The target is an EscE/YscE/SsaE family type III secretion system needle protein co-chaperone from Pseudomonas.

Target sequence: MMTALEQRLRREGAGYHTQLCNRLEQAQNDCKRRLQQGANPTQYQQWQQEAQAIDAALSILNTLKGAL

Starting nanobody, numbered sequentially along the chain: QVQLVESGGGVVQPGRSLRLSCAASGSISDLLTMGWYRQAPGKQRELVASIIVLVDLPNYADSVKGRFTISRDNSKNTMYLQMNSLKPEDTAVYYCYAAMLPKGSSGPGDAYRYWGQGTQVTVSS

The two are predicted to dock like this:
């Protein structure tokens, strides 16, 4: 469990949660655009890994919202 | 601009441990991920471990799971890679990288990603 993230979510509330989700969704859209534009194999691997990281982060934030 | 400064590489015997450090400085308020890639002679660069900074979520390559641990010191924006039970196949140049959250309109893809200079890890009996 991410102690620092949980503490900040409790302190700052739903506004902070929304801010994080919005920024992560922007990063996700950027990754989708870069993958659609085509990339060399190394860039493709990096953008795929970044997209997976963003999906994982959004899933965690959604779970924490449900528990708050 | 972000600067990444790596340290901690060296020559060790199989089964021993090393700890790599990567200090990030500059415009780092919007870090999305930090992590480690490695490149062995004659091989392609591969992901070793990464961490999603905003949610403190680590991810590991299968070949290092259970042996390597990525962590961060939030007060210093320094990332560590604790490498235990080292094997000869872990021999490689290890690169720190960082990716930033984009702001507004997208720019060139590599404008949001930064690489360190690399540090050599050699595991030899």
């Amino acid at each position: 469990m991410m102690t620092a993230l949980e503490q900040r979510l409790r302190r700052e509330g739903a506004g902070y949660h929304t801010q994080l989700c919005n920024r992560l969704e922007q990063a996700q859209n950027d990754c989708k655009r870069r993958l659609q534009q085509g990339a060399n194999p190394t860039q493709y691997q990096q953008w795929q890994q970044e997209a997976q990281a963003i999906d994982a982060a959004l899933s965690i934030l959604n779970t924490l919202k449900g528990a708050l | 601009q972000v600067q990444l400064v790596e340290s901690g590489g060296g020559v060790v015997q199989p089964g021993r441990s090393l700890r790599l450090s990567c200090a990030a400085s500059g415009s780092i308020s919007d870090l999305l991920t930090m992590g480690w890639y490695r490149q062995a002679p004659g091989k392609q660069r591969e992901l070793v471990a990464s961490i999603i900074v905003l949610v403190d979520l680590p991810n590991y390559a299968d070949s290092v799971k259970g042996r390597f641990t990525i962590s961060r010191d939030n007060s210093k924006n320094t990332m560590y890679l604790q490498m235990n039970s080292l094997k000869p196949e872990d021999t490689a140049v290890y690169y720190c990288y960082a990716a930033m959250l984009p702001k507004g309109s997208s720019g060139p893809g590599d404008a949001y990603r930064y690489w360190g200079q690399g540090t050599q890890v050699t595991v030899s009996s």

All structures and binding outcomes here come from computer models of the complex, not from measurement.

The first candidate is p.Asp56Ile + p.Gly107Asp, in the binder's CDR2 and CDR3. The starting design has no reliable docked position, so neither original residue has a known partner. The pair gives a predicted loss, and the start remains the parent sequence. The candidate's placement is also uncertain, leaving no contacts to interpret.

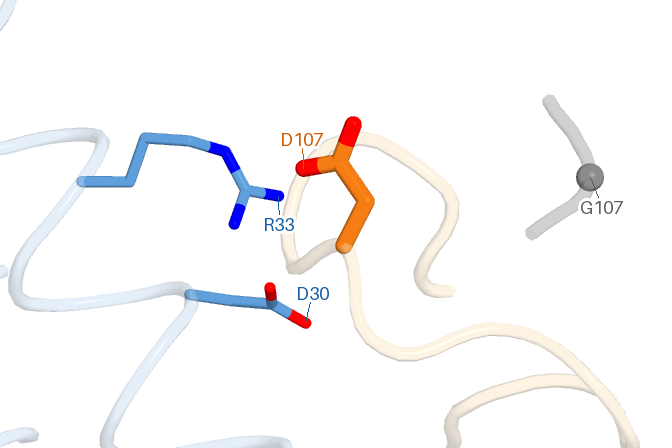
Close-up of p.Gly107Asp with the old binder overlaid on the new pose, showing the old residue in gray, the new in orange and target Asp30 and Arg33 in blue. Only one of the repeated predictions is pictured each time, with dashes for its possible hydrogen bonds; the text counts only contacts that most of the models share.

Next comes p.Leu57Trp, enlarging a CDR2 side chain whose partners are likewise unknown. The calculation is essentially indifferent, and the parent sequence stays. The added aromatic surface does not settle the binder into position.

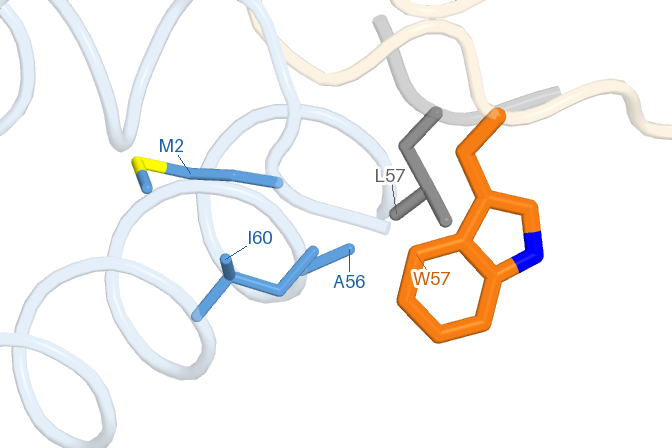
The p.Leu57Trp change with target Met2, Ala56 and Ile60.

In p.Leu54Trp + p.Tyr112Ile, CDR2 acquires an aromatic ring and CDR3 gives one up, again with no dependable contacts beforehand. This is disfavored by the calculation and dropped. The docking remains too uncertain to say why.

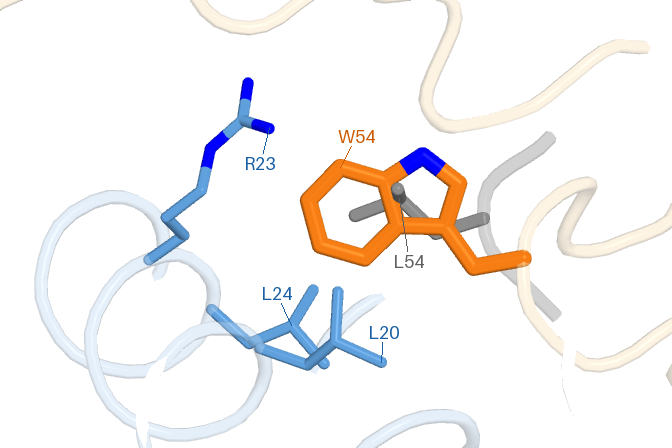
The p.Leu54Trp change with target Leu20, Arg23 and Leu24.

The candidate p.Asp56Tyr + p.Leu101Arg removes a negative charge from CDR2 and adds a positive one to CDR3, at positions with no established partners. A predicted loss follows, leaving the parent sequence intact. No trustworthy complex emerges to explain it.

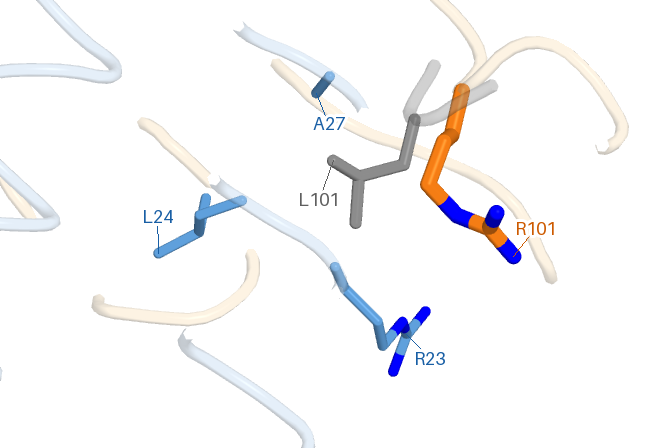
The p.Leu101Arg change with target Arg23, Leu24 and Ala27.

With p.Ala99Thr, a small CDR3 residue of unknown contacts acquires a branch and a hydroxyl. The result is a predicted gain, and this becomes the parent sequence. The binder now has a credible placement, with Thr99 against target Trp47 and Glu50. Threonine offers both a methyl group and a polar group, which plausibly suits this mixed aromatic and acidic patch.

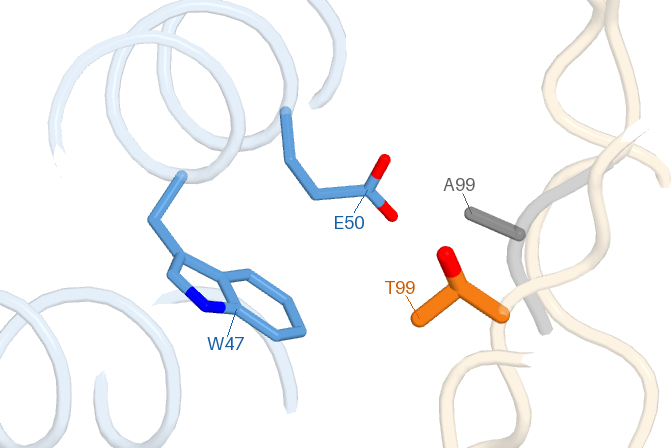
The p.Ala99Thr change with target Trp47 and Glu50.

Consider p.Leu54Glu + p.Ala111Leu. In the binder, Leu54 of CDR2 rests on target Arg23, while Ala111 of CDR3 makes no consistent contact. The calculation strongly favors the pair, and both are carried forward. Glu54 lies against target Leu20. Leu111 covers target Ala27, Asp30 and Trp47, and its backbone hydrogen-bonds to target Asp30 and Arg34. Binder Val55 and Leu57 also reach target Ala57 and Ala56, respectively. Leucine may fill a space that alanine left open, but the credit cannot be divided between the changes.

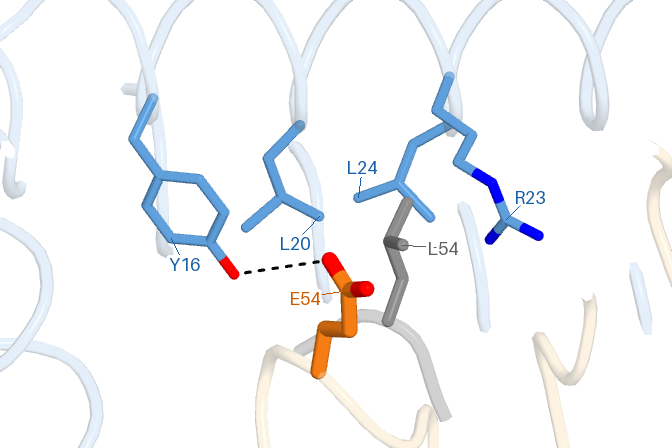
The p.Leu54Glu change with target Tyr16, Leu20, Arg23 and Leu24.

Both parts of p.Tyr97Glu + p.Gly109Ala fall in CDR3, where Tyr97 grazes target Glu50 and Gly109 brushes target Asp30 and Arg34. The predicted loss is large, and neither is kept. Glu97 has no stable partner, Ala109 makes a backbone hydrogen bond to target Arg33, and binder Thr99 loses a hydrogen bond to target Glu50. Placing one acid near another may be costly, as may restricting a flexible glycine.

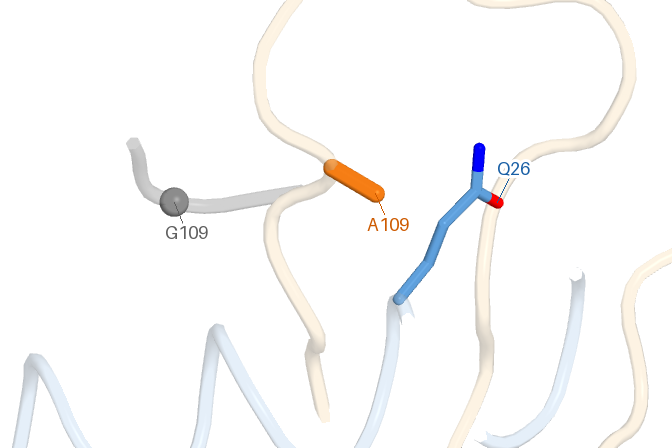
The p.Gly109Ala change with target Gln26, the old binder overlaid on the new pose.

The candidate p.Thr33Ser + p.Ser50Lys alters CDR1 Thr33, which touches and hydrogen-bonds to target Glu50, and CDR2 Ser50, which just reaches target Ala53. It is heavily disfavored by the calculation and discarded. Ser33 keeps the hydrogen bond, while Lys50 forms a salt bridge with target Glu50, bonds to the backbone of target Gln49 and rests on target Ala53. However, binder Ile52, Val55 and Thr99 each lose a contact. The long lysine may earn its salt bridge by disturbing its neighbors.

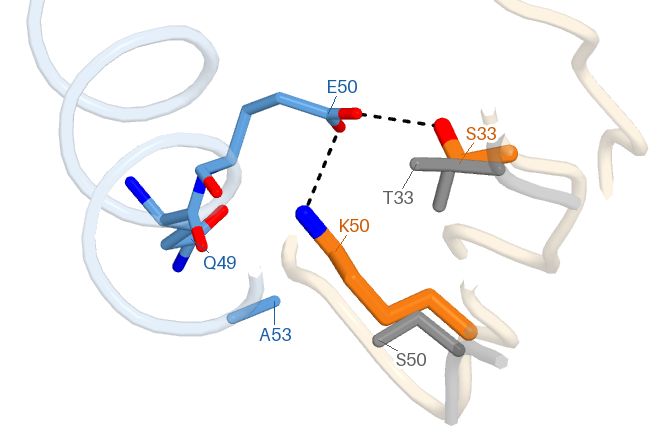
The p.Thr33Ser + p.Ser50Lys changes with target Gln49, Glu50 and Ala53.

A single change, p.Leu111Trp, enlarges the CDR3 residue covering target Ala27, Asp30 and Trp47. It brings a large predicted loss, so leucine stays. Tryptophan extends its packing to target Cys31 and Arg34 and hydrogen-bonds to target Asp30, but leucine's backbone bonds disappear. Binder Val55 also leaves target Ala57, and binder Thr99 loses its bond to target Glu50. The ring is probably too bulky to let the rest of the binder sit as before.

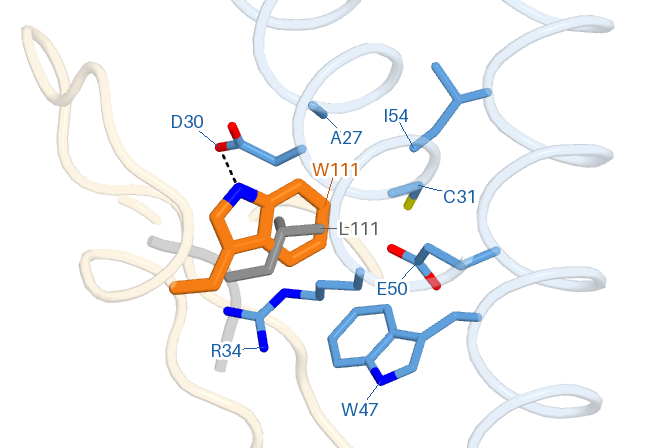
The p.Leu111Trp change with target Ala27, Asp30, Cys31, Arg34 and Trp47.

In p.Val55Glu + p.Gly107Asp, two acids enter the binder. Val55 of CDR2 sits against target Leu5 and Ala57, whereas Gly107 has no lasting contact. The calculation strongly disfavors this candidate, and the parent sequence is retained. The binder no longer docks reliably. Burying a charge on a nonpolar patch is a likely cause, although p.Gly107Asp may contribute.

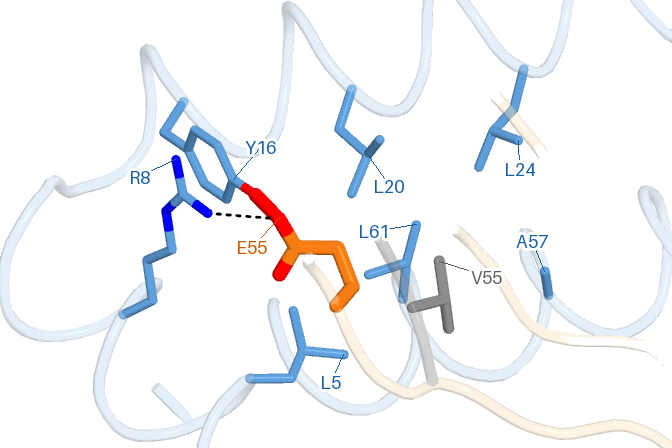
The p.Val55Glu change with target Leu5, Tyr16, Leu20 and Ala57.

Now take p.Ile52Tyr + p.Asp110Glu. Ile52 of CDR2 contacts target Ala53, Ile54 and Ala57, and Asp110 of CDR3 only skims target Asp30 and Arg34. A predicted gain makes this the new parent sequence. Tyr52 lies against target Leu20, Leu24 and Leu61 and hydrogen-bonds to the Leu20 backbone, while Glu110 forms a salt bridge with target Arg34. Binder Thr33 lets go of target Glu50, and the framework picks up contacts with target Gln45 and Gln49. Both replacements reach farther than the originals, and either could account for the gain.

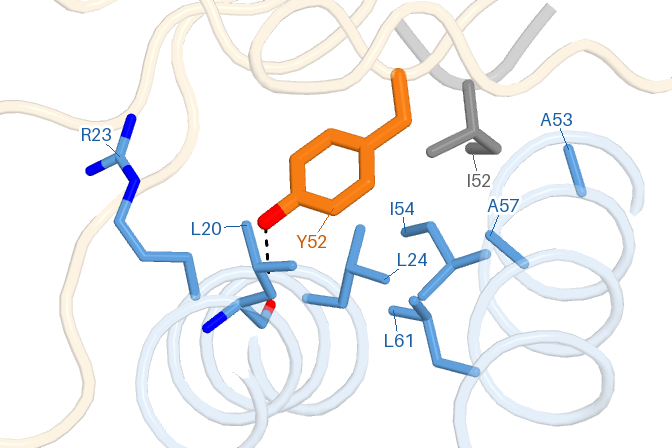
The p.Ile52Tyr change with target Leu20, Leu24, Ala57 and Leu61.

The pair p.Val55Trp + p.Leu57Ile reshapes CDR2. Val55 now touches target Leu5, Tyr16 and Leu20, and Leu57 touches target Leu5, Ala57 and Ile60. Here the predicted loss is large, and both are set aside. Trp55 contacts target Leu20 and Leu24, Ile57 no longer reaches target Ile60, and binder Tyr52 loses its hold on target Leu20. Tryptophan may be crowding the tyrosine out, suggesting that shape matters here as well as hydrophobicity.

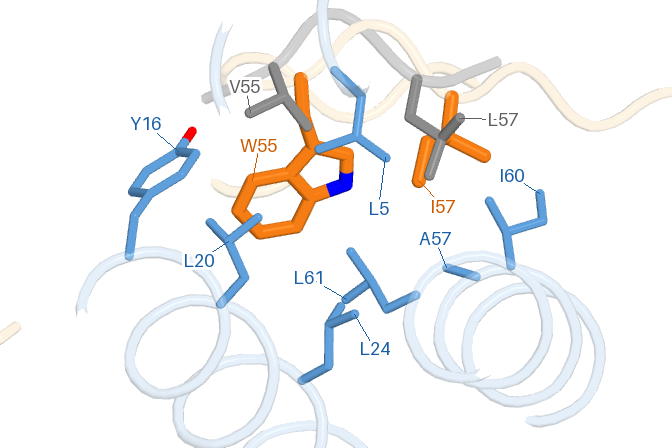
The p.Val55Trp + p.Leu57Ile changes with target Leu5, Tyr16, Leu20, Leu24 and Ile60.

With p.Pro58Ile + p.Pro108Arg, CDR2 and CDR3 each give up a proline that has no regular target partner. This is sharply disfavored by the calculation and is not kept. Ile58 finds no partner either, Arg108 approaches the similarly charged target Arg33, and binder Tyr52 separates from target Leu20. The prolines may help hold the loops in shape, with repulsion a possible extra cost.

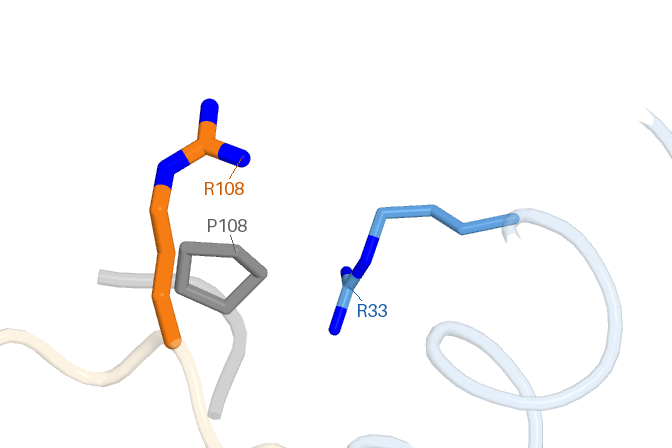
The p.Pro108Arg change with target Arg33.

The candidate p.Thr33Ser + p.Pro108Arg changes two binder residues that make no consistent contact in the parent sequence. It yields a large predicted loss and is dropped. Ser33 grazes target Glu50, and binder Tyr52 again leaves target Leu20. Arg108 has no stable target neighbor this time, so repulsion cannot explain both losses involving it. An effect on loop shape would fit both.

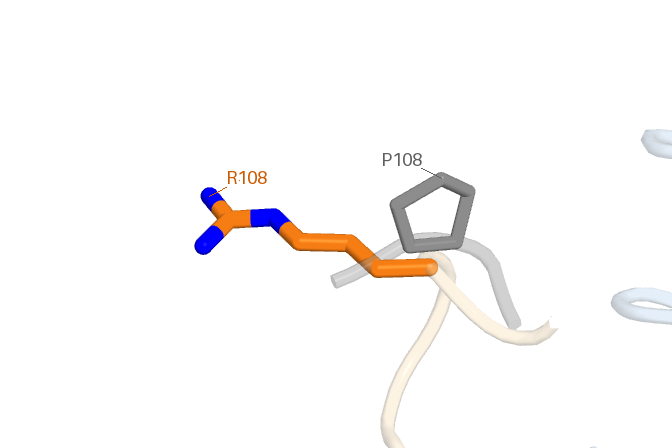
The p.Pro108Arg change, with no target residue near enough to draw.

In p.Thr33Ser + p.Met100Leu, the same CDR1 change accompanies one at CDR3 Met100, which also lacks a steady partner. The calculation strongly disfavors them, leaving the parent sequence unchanged. Ser33 lightly touches target Glu50, and Leu100 stays out of contact. Binder Tyr52 shifts from target Leu20 to Glu50 and Ala53, and binder Glu54 loses a backbone bond to target Arg8. The altered residues may support the loops from within. Every candidate carrying p.Thr33Ser shows a large predicted loss, though none tests it alone.

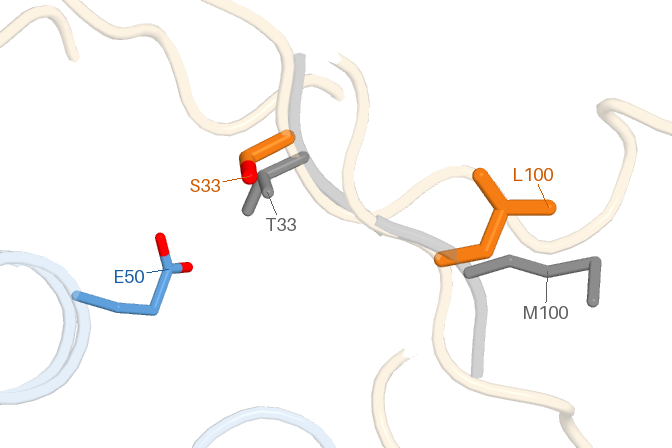
The p.Thr33Ser + p.Met100Leu changes with target Glu50.

The candidate p.Tyr97Ile + p.Leu111Ile alters two CDR3 contacts. Tyr97 now packs against and hydrogen-bonds to target Glu50, while Leu111 covers target Ala27 and Asp30. The outcome is a predicted loss, and neither change is adopted. Ile111 keeps those partners and adds target Trp47 and Arg34, but Ile97 makes no stable contact, and binder Arg113 loses its salt bridge to target Asp30. Like glutamate earlier, isoleucine at 97 lacks tyrosine's ring and hydroxyl, which may explain part of the loss.

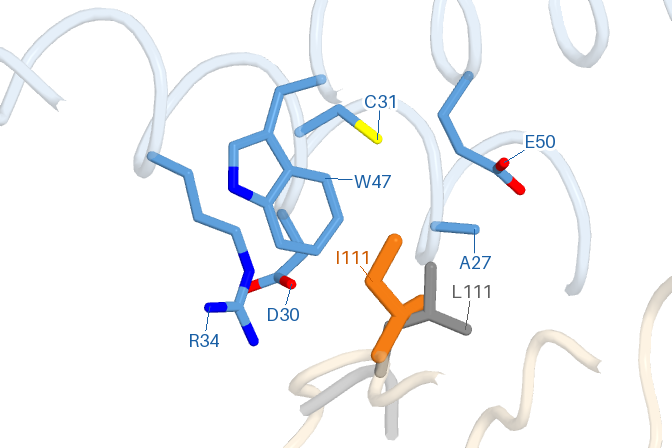
The p.Leu111Ile change with target Ala27, Asp30, Arg34 and Trp47.

The best design overall is therefore p.Ile52Tyr + p.Leu54Glu + p.Ala99Thr + p.Asp110Glu + p.Ala111Leu. It shows a large predicted gain over the start, with moderate confidence in the modeled interface.

Final sequence: QVQLVESGGGVVQPGRSLRLSCAASGSISDLLTMGWYRQAPGKQRELVASIYVEVDLPNYADSVKGRFTISRDNSKNTMYLQMNSLKPEDTAVYYCYATMLPKGSSGPGELYRYWGQGTQVTVSS

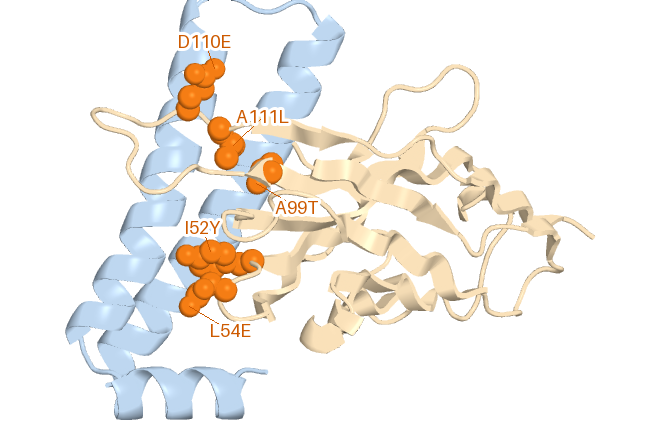
The whole final complex, with the target pale blue, the binder pale orange and side chains that differ from the start as orange spheres.

On this helical target, the predictions favor a closely fitted CDR2 over the nonpolar patch of Leu5, Tyr16, Leu20, Leu24, Ala57, Ile60 and Leu61. The binder supplies a ring with a hydrogen-bonding tip at Tyr52 and modest aliphatic side chains at Val55 and Leu57, with Glu54 pairing with target Arg8 alongside.

For CDR3, they favor a medium-sized leucine at 111 over target Ala27 and Asp30, surrounded by complementary polar groups: binder Glu110 for target Arg34, binder Arg113 for target Asp30 and Glu50, and binder Tyr97 for target Glu50. Thr99 accompanies the first credible docking, although it has no steady contact in the final model. Binder Leu32, Leu101 and Lys103 gather around target Arg23, and the framework meets target Gln45, Gln46 and Gln49.

The clearest thing to avoid is tryptophan at binder position 111. On the evidence of paired changes, the predictions also disfavor charge or bulk at 55, lysine at 50, aspartate at 107, and replacing Tyr97, Thr33 or the loop prolines. They tend to reward new contacts that leave the binder's other anchors in place.